The antibody covered a patch made of a helical stretch, an arginine-bearing loop, and a second loop with its flanking strands. This surface, a mixture of charged and aromatic side chains, belonged to an RNA-binding S4 domain-containing protein from Bacillota.

Target sequence: MRLDKFLQVSRLIRRRTVAQEFCQSGKIRQNGRVSKPGARVNPGDVLEIDFGWKVTRVRVLTVEHLGTEKMYEELTSS

Starting antibody Fv: VH: EVQLVESGGGLVQPGGSLRLSCAASEFTFSDYAMSWVRQAPGKGLEWVSVIWITGSTNYADSVKGRFTISRDNSKNTLYLQMNSLRAEDTGVYYCARHKDPRLEYWGQGTLVTVSS VL: DIQMTQSPSSLSASVGDRVTITCQASQDVIIYLNWYQQKPGKAPKLLIFDDTKLQTGVPSRFSASGSGTDFTFTISSLQPEDIATYYCHQYSLISMTFGQGTRLEIK

Modelled complex:
């Protein structure tokens, strides 16, 4: 699944056009590296999202949207 | 309760400089993004600048290259350095604390008047 | 910067009326849209954040809707204490901009 689509369907970023802007602006790190909107997302990936007012770190649990299950778990920063 | 107190406003001539301060208390200052918002007399609100928790900054087009936002987390203080001031910069300047993108808490404002 | 065009610029309505204010963005890159109330001589007060969510302590007569470039703010039944100027405020990655404001008066 594309990174920009994953961000939208997981509800990390509500709109796909906004998710694309985050990626293009260098606001998303995937496994420690700045990523692009078309990057493939896999279970186990660590995403770091710079919202400006906070930085959110998550581990991808699944790329299959199953309705009620969260597609990621939040990581506590250390 | 969250407190934000602006200071440093005053009368300045066009082309002059002024530095505003915003003293913050009753919260962990370094955890929050901060903005300056201004309001000309009888006019609407205009966002001026933001400093994010990462230290990165953004500016309104009307102030880019003339104003610099900064913070000193050890002093719980937000700053706005204003250079090359113009008459259109006249107004009340508020500091405001972000909670997510919200400007949830606002100071009382400090008046800046740019006049010959 | 993204321009926010707010309509109307001023509005007169009676107590109990439904009041509607709109904002239109110049570009479809807005991440969040918020609504603020400002009474004369006071700092602005947040009413609605993240497009539709009410801030704590805000009465349920206030609501908002919209997405993309077109946003609407509604007071379902106008009260005397709602005399104020209302602003939309957009957040995007590079800037934040306010609408020009709507002055609301009671007839």
């Amino acid at each position: 699944m594309r990174l920009d689509k994953f961000l939208q369907v997981s509800r990390l970023i509500r709109r796909r056009t906004v998710a694309q802007e985050f990626c293009q602006s260098g606001k998303i790190r995937q496994n420690g590296r700045v990523s692009k909107p078309g990057a493939r997302v896999n279970p186990g990936d660590v995403l770091e999202i710079d919202f400006g007012w906070k930085v959110t770190r998550v581990r991808v649990l699944t790329v299959e949207h199953l309705g009620t299950e969260k597609m990621y778990e939040e990581l506590t920063s250390s | 309760e969250v407190q934000l107190v602006e200071s440093g406003g005053g009368l300045v001539q066009p082309g002059g400089s002024l530095r505003l301060s915003c003293a913050a208390s009753e919260f962990t200052f370094s955890d929050y993004a901060m903005s300056w918002v201004r309001q000309a007399p009888g006019k609407g609100l205009e966002w001026v600048s933001v400093i994010w928790i990462t230290g990165s900054t953004n500016y309104a087009d009307s102030v880019k290259g003339r104003f610099t936002i900064s913070r000193d987390n050890s002093k719980n203080t937000l700053y706005l350095q204003m250079n090359s001031l113009r008459a259109e910069d006249t107004g009340v300047y508020y500091c405001a604390r972000h909670k997510d993108p919200r400007l949830e808490y606002w100071g009382q404002g400090t008046l800046v008047t740019v006049s010959s | 910067d993204i321009q926010m065009t707010q309509s109307p610029s001023s509005l007169s309505a009676s107590v109990g009326d439904r009041v509607t204010i709109t904002c239109q963005a110049s570009q479809d890159v807005i991440i969040y849209l918020n609504w603020y109330q400002q009474k004369p001589g006071k700092a602005p007060k947040l009413l609605i954040f993240d497009d539709t969510k009410l801030q704590t302590g805000v009465p349920s007569r206030f609501s908002a809707s919209g997405s993309g470039t077109d946003f609407t703010f509604t007071i379902s039944s106008l009260q005397p204490e709602d005399i104020a100027t209302y602003y939309c405020h957009q957040y995007s990655l590079i800037s934040m901009t306010f609408g020009q404001g709507t002055r609301l008066e009671i007839k």

All structures and binding effects described here were computed, and none was measured. Numbering runs sequentially along each chain. Antibody residues are marked HC (heavy chain) or LC (light chain), and unmarked residues belong to the target. Each round modified the baseline, the best design so far.

Round 1 combined HC Ile53Thr, HC Asp100Pro and LC Tyr32Phe. All three original residues touched Trp53, and the isoleucine also contacted Lys54 and formed a backbone hydrogen bond with Gly52. Following these mutations, the target was predicted to be bound less well than by the baseline. No reliable complex emerged, and the variant was discarded. Threonine may have offered too little nonpolar surface, or proline may have distorted CDR-H3.

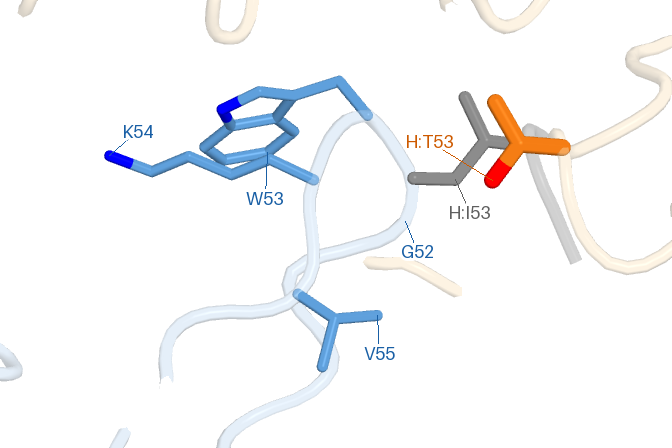
HC Ile53Thr is overlaid on the baseline pose near Gly52, Trp53 and Lys54, with the old side chain gray, the new one orange and target residues blue. Dashes in these pictures mark polar contacts in a single prediction; the discussion ignores those that don't recur across predictions.

Round 2 introduced LC Ile31Met and LC Leu93Asp. The isoleucine lay against Val18 and Phe22 and hydrogen-bonded to Arg14 through its backbone, while the leucine contacted Glu21, Phe22 and Lys27. I would call this pair a loser for predicted binding. Its placement was uncertain, but aspartate plausibly suited neither the ring of Phe22 nor the like charge of Glu21. The baseline stood.

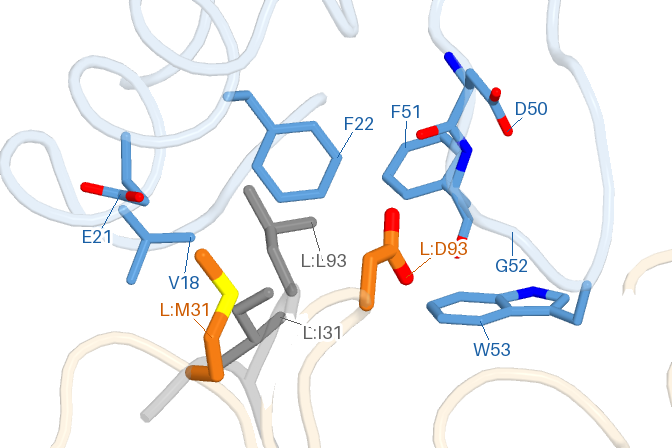
LC Ile31Met and LC Leu93Asp are overlaid on the baseline pose near Val18, Glu21 and Phe22.

Round 3 paired HC Thr54Arg with LC Tyr91Ile. The threonine only grazed Asp50 and Val55, whereas the tyrosine rested against Trp53 and hydrogen-bonded to the Phe51 backbone. Compared with the baseline, the variant showed a gain in predicted affinity, and both mutations were kept. Arginine formed a salt bridge with Glu48 and leaned on Val55, while the new isoleucine only brushed Trp53. LC Ile31 exchanged Val18 for Trp53, HC Asp100 left Trp53, and LC Asp50 lost its bridge to Arg14. Arginine's long reach to an acidic partner may have outweighed these losses, although it was not tested alone.

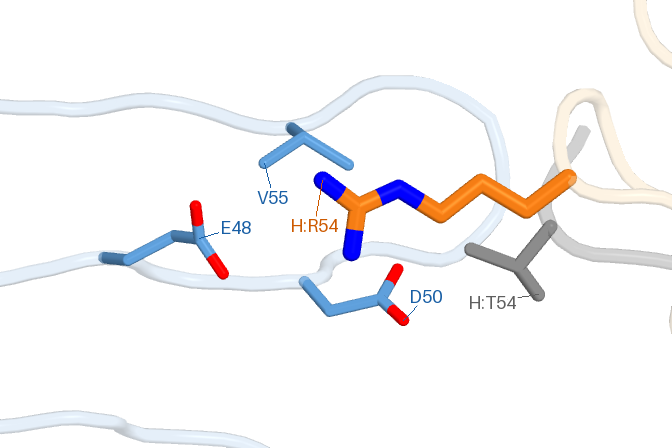
HC Thr54Arg is shown with Glu48, Asp50 and Val55.

Round 4 tested LC Asp51Glu and LC Leu93Ile, replacing a salt-bridge partner of Arg14 and the leucine beside Glu21, Phe22 and Lys27. With these mutations, the target was expected to be bound about as well as before, so the baseline remained. Isoleucine preserved the leucine's contacts and added Ser25. Glutamate scarcely reached Arg14, but LC Asp50 regained its bridge, perhaps compensating.

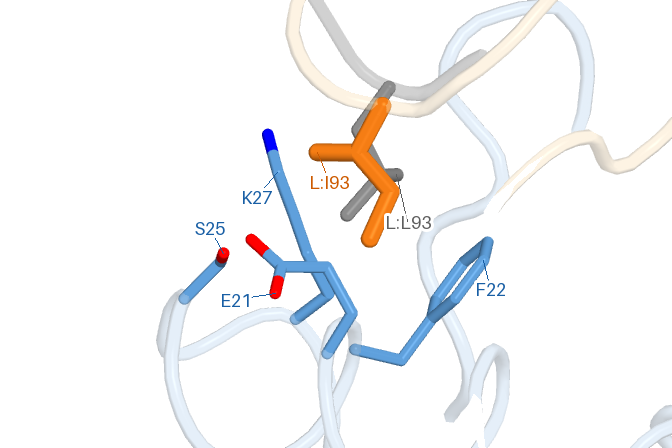
LC Leu93Ile is shown with Glu21, Phe22, Ser25 and Lys27.

Round 5 brought together HC Trp52Asn, HC Pro101Val and LC Asp28Gln. The tryptophan covered Gly52 and Trp53, the proline touched Trp53, and the aspartate paired with Arg15. This set proved a heavy loser in predicted binding and was dropped. No dependable pose was obtained, but removing both a broad aromatic surface and a complementary charge could explain the decline.

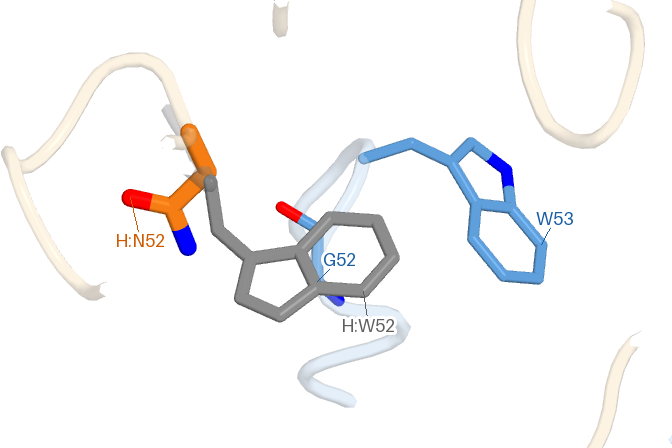
HC Trp52Asn is overlaid on the baseline pose beside Gly52 and Trp53.

Round 6 made the mutations HC Ala33Phe and HC Arg54His. The alanine had no persistent contact in this baseline, while the arginine engaged Glu48 and Val55. Relative to the baseline, the variant showed a large loss of computed affinity and was rejected. It could not be placed with confidence. Histidine, shorter and mostly uncharged, probably could not sustain the salt bridge, and phenylalanine may have crowded the Trp53 loop.

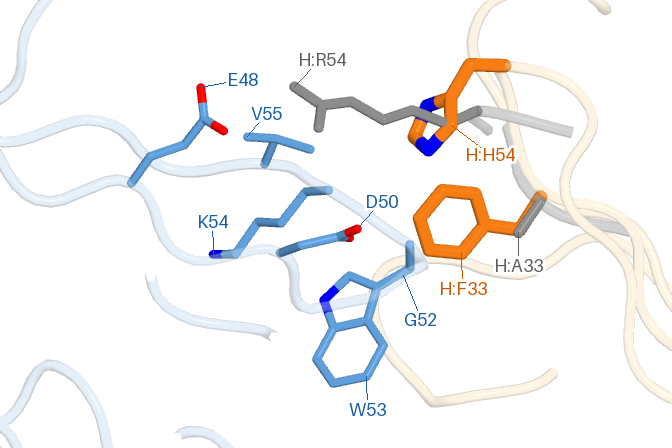
HC Ala33Phe and HC Arg54His are overlaid on the baseline pose near Glu48, Trp53 and Val55.

Round 7 combined HC Pro101Gly, LC Val29Asn and LC Tyr32Phe. The proline and tyrosine lay against Trp53, and the valine made glancing contact with Val18 and Glu21. After these mutations, the target was predicted to be bound better, and all three entered the baseline. Asparagine hydrogen-bonded to Glu21, phenylalanine maintained contact with Trp53, and glycine largely gave it up. LC Ile91 settled against Trp53, and LC Asp50 bridged to Arg14. An amide likely suited the neighboring glutamate better than valine had, though the credit could not be divided.

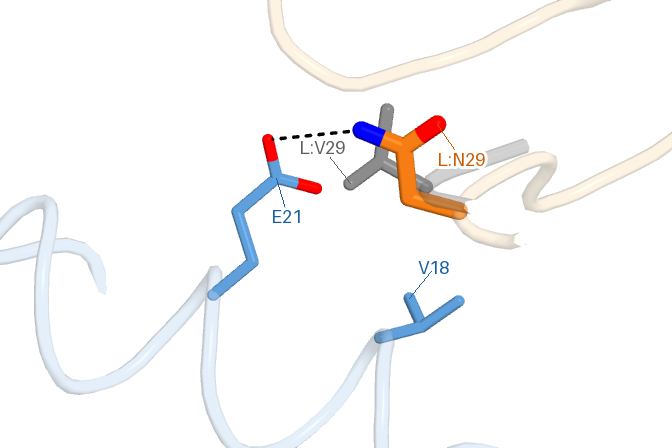
LC Val29Asn is shown with Val18 and Glu21.

Round 8 introduced LC Asp50Gln and LC Ile94His. The aspartate formed a salt bridge with Arg14, and the isoleucine had no lasting target contact. I would count the pair a winner for predicted binding, and both were carried forward. Glutamine only skimmed Arg14, and histidine lightly touched Glu21 and Ser25. These contacts did not explain the gain, but the lost bridge appeared dispensable with LC Asp51 still paired to Arg14.

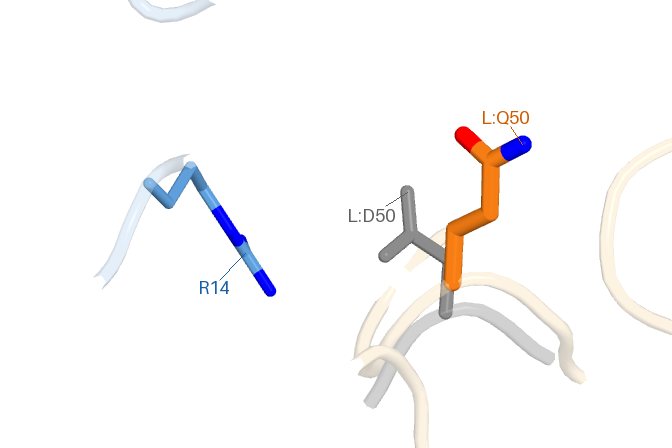
LC Asp50Gln is shown with Arg14.

Round 9 tested HC Asp100Gly and HC Gly101Pro. The aspartate by now formed a salt bridge with Lys54, while the glycine had only slight contact with Trp53. Against the baseline, the variant showed a loss of predicted affinity and was set aside. Proline regained its contact with Trp53, but the new glycine merely brushed that ring, and HC Ala33 lost its own contact there. Restored packing seemingly could not offset the missing charge pair.

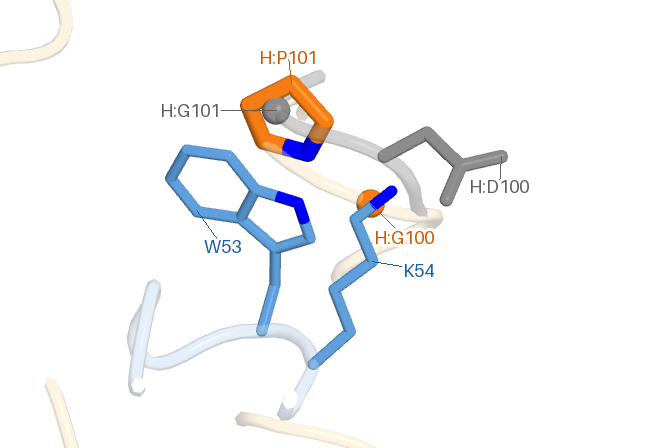
HC Asp100Gly and HC Gly101Pro are shown with Trp53 and Lys54.

Round 10 paired LC Ile30Tyr with LC Leu93Ile. The original isoleucine grazed Arg15 and Val18, and the leucine contacted Glu21, Phe22 and Lys27. Following these mutations, the target was expected to be bound about equally well, and neither was kept. The new isoleucine retained the leucine's partners. Tyrosine lay against Arg15 with a backbone hydrogen bond, and LC Ile31 and LC Asp51 also engaged that arginine, but LC Asp28 released it. The contacts had apparently been redistributed without net benefit.

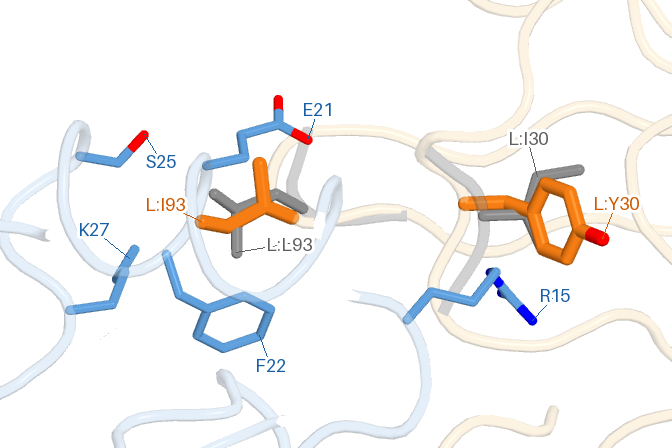
LC Ile30Tyr and LC Leu93Ile are shown with Arg15, Glu21, Phe22 and Lys27.

Round 11 exchanged isomers through LC Ile91Leu and LC Leu93Ile, the first at Trp53 and the second at Glu21, Phe22 and Lys27. I would judge the exchange neutral for predicted binding, and the baseline was retained. Both positions kept their partners, the new isoleucine added Ser25, and LC Asp51 lost its bridge to Arg14. Size and hydrophobicity seemed to matter more than branching.

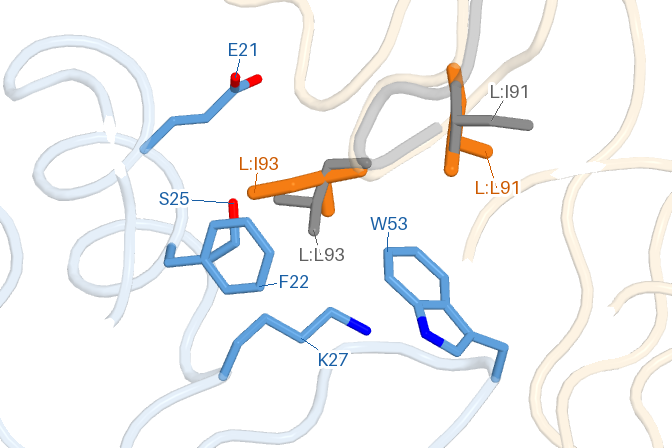
LC Ile91Leu and LC Leu93Ile are shown with Glu21, Phe22 and Trp53.

Round 12 combined LC Ile30Tyr and LC Asp51Glu, altering a marginal contact with Arg15 and Val18 and a salt bridge with Arg14. Compared with the baseline, the variant showed essentially no change in computed affinity and was not adopted. Glutamate preserved the bridge, and tyrosine remained peripheral, suggesting that its closer approach in round 10 was not dependable.

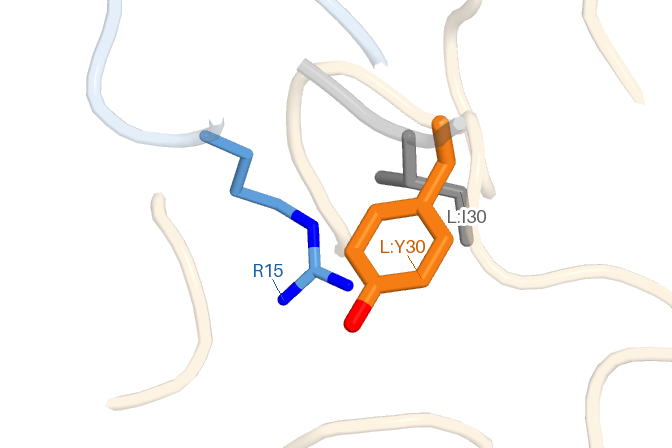
LC Ile30Tyr is shown with Arg15.

Round 13 introduced LC Asn29Ala and LC Leu93Tyr. The asparagine hydrogen-bonded to Glu21, and the leucine touched Glu21, Phe22 and Lys27. With these mutations, the target was predicted to be bound far less well, so the baseline stood. Alanine only grazed Val18 and Glu21, tyrosine contacted just Ser25 and Lys27, and LC Asp28 lost its backbone hydrogen bond to Arg15. Together, the mutations probably loosened the light chain's hold on the helix.

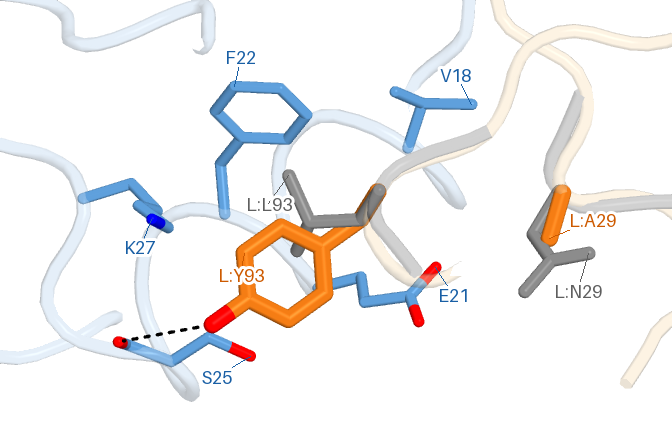
LC Asn29Ala and LC Leu93Tyr are shown with Glu21, Phe22, Ser25 and Lys27.

Round 14 tested HC Asp100Thr, LC Ile31Pro and LC Asp51Glu. The aspartates paired with Lys54 and Arg14, respectively, and the isoleucine touched Phe22 and Trp53. I would call this combination a severe loser for predicted binding, and it was discarded. No trustworthy pose resulted. Because the glutamate had been tolerated earlier, suspicion fell on the lost heavy-chain charge or on proline's constraint of CDR-L1.

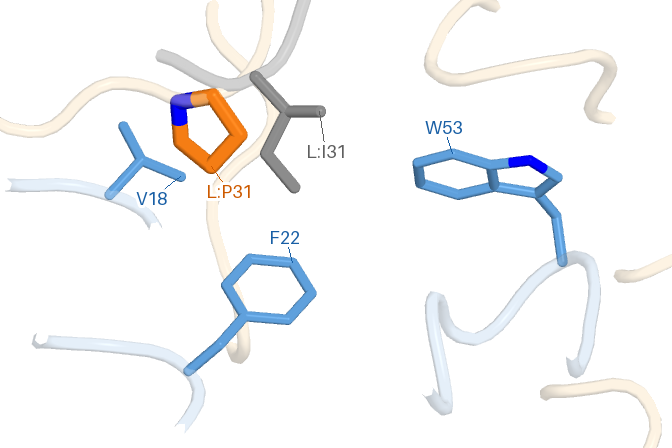
LC Ile31Pro is overlaid on the baseline pose near Val18, Phe22 and Trp53.

Round 15 paired LC Ile31Trp with LC Phe32Arg. Both original residues contacted Trp53, and the isoleucine also reached Phe22. In comparison to the baseline, the variant showed a loss of predicted affinity and was rejected. Tryptophan added contacts with Val18 and Phe51, and arginine still lay against Trp53. The contacts alone did not explain the loss, though excess bulk or a poorly solvated charge might have.

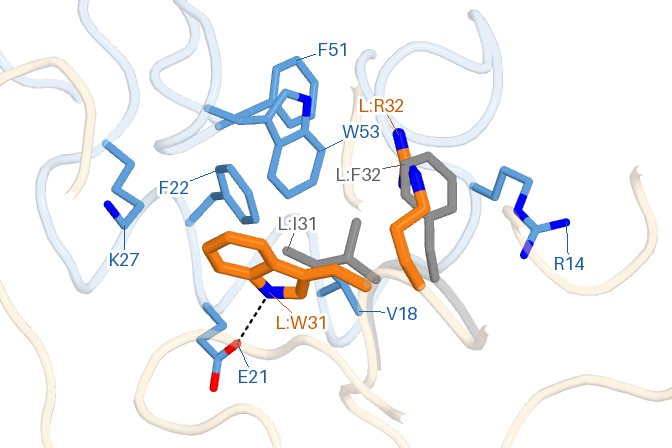
LC Ile31Trp and LC Phe32Arg are shown with Val18, Phe22, Phe51 and Trp53.

The best design was therefore that of round 8, carrying HC Thr54Arg and Pro101Gly with LC Val29Asn, Tyr32Phe, Asp50Gln, Tyr91Ile and Ile94His. Its predicted binding far exceeded that of the starting antibody, although its modelled interface was only moderately confident.

Final sequence: VH: EVQLVESGGGLVQPGGSLRLSCAASEFTFSDYAMSWVRQAPGKGLEWVSVIWIRGSTNYADSVKGRFTISRDNSKNTLYLQMNSLRAEDTGVYYCARHKDGRLEYWGQGTLVTVSS VL: DIQMTQSPSSLSASVGDRVTITCQASQDNIIFLNWYQQKPGKAPKLLIFQDTKLQTGVPSRFSASGSGTDFTFTISSLQPEDIATYYCHQISLHSMTFGQGTRLEIK

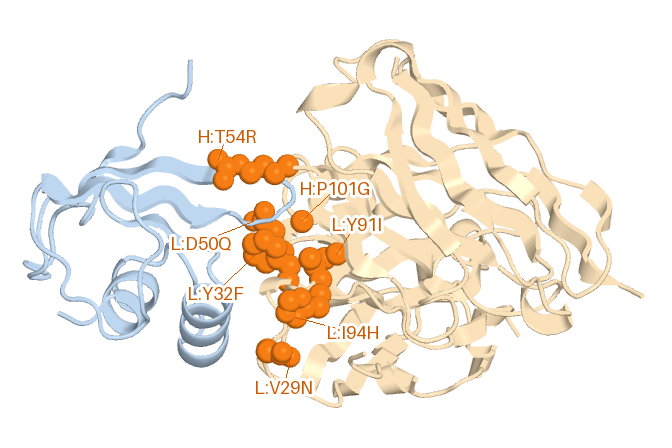
The final complex is shown with the target pale blue, the antibody pale orange, and side chains differing from the start as orange spheres.

For this target, the predictions favored a nonpolar enclosure around Trp53, built from small HC Ala33, aromatic HC Trp52 and LC Phe32, and aliphatic HC Ile53, LC Ile31 and LC Ile91. Along the helix, they favored leucine or isoleucine at LC 93 against Phe22, and a hydrogen-bonding amide at LC 29 facing Glu21. Complementary charges bordered this core: HC Arg54 for Glu48, HC Asp100 for Lys54, LC Asp28 for Arg15 and, less critically, an acid at LC 51 for Arg14.

The predictions argued against shrinking HC Trp52, enlarging HC Ala33, replacing LC Ile31, removing the charges at HC 54 and HC 100, or placing aspartate or tyrosine at LC 93. Because mutations were always tested in groups, these preferences remained inferences about individual positions.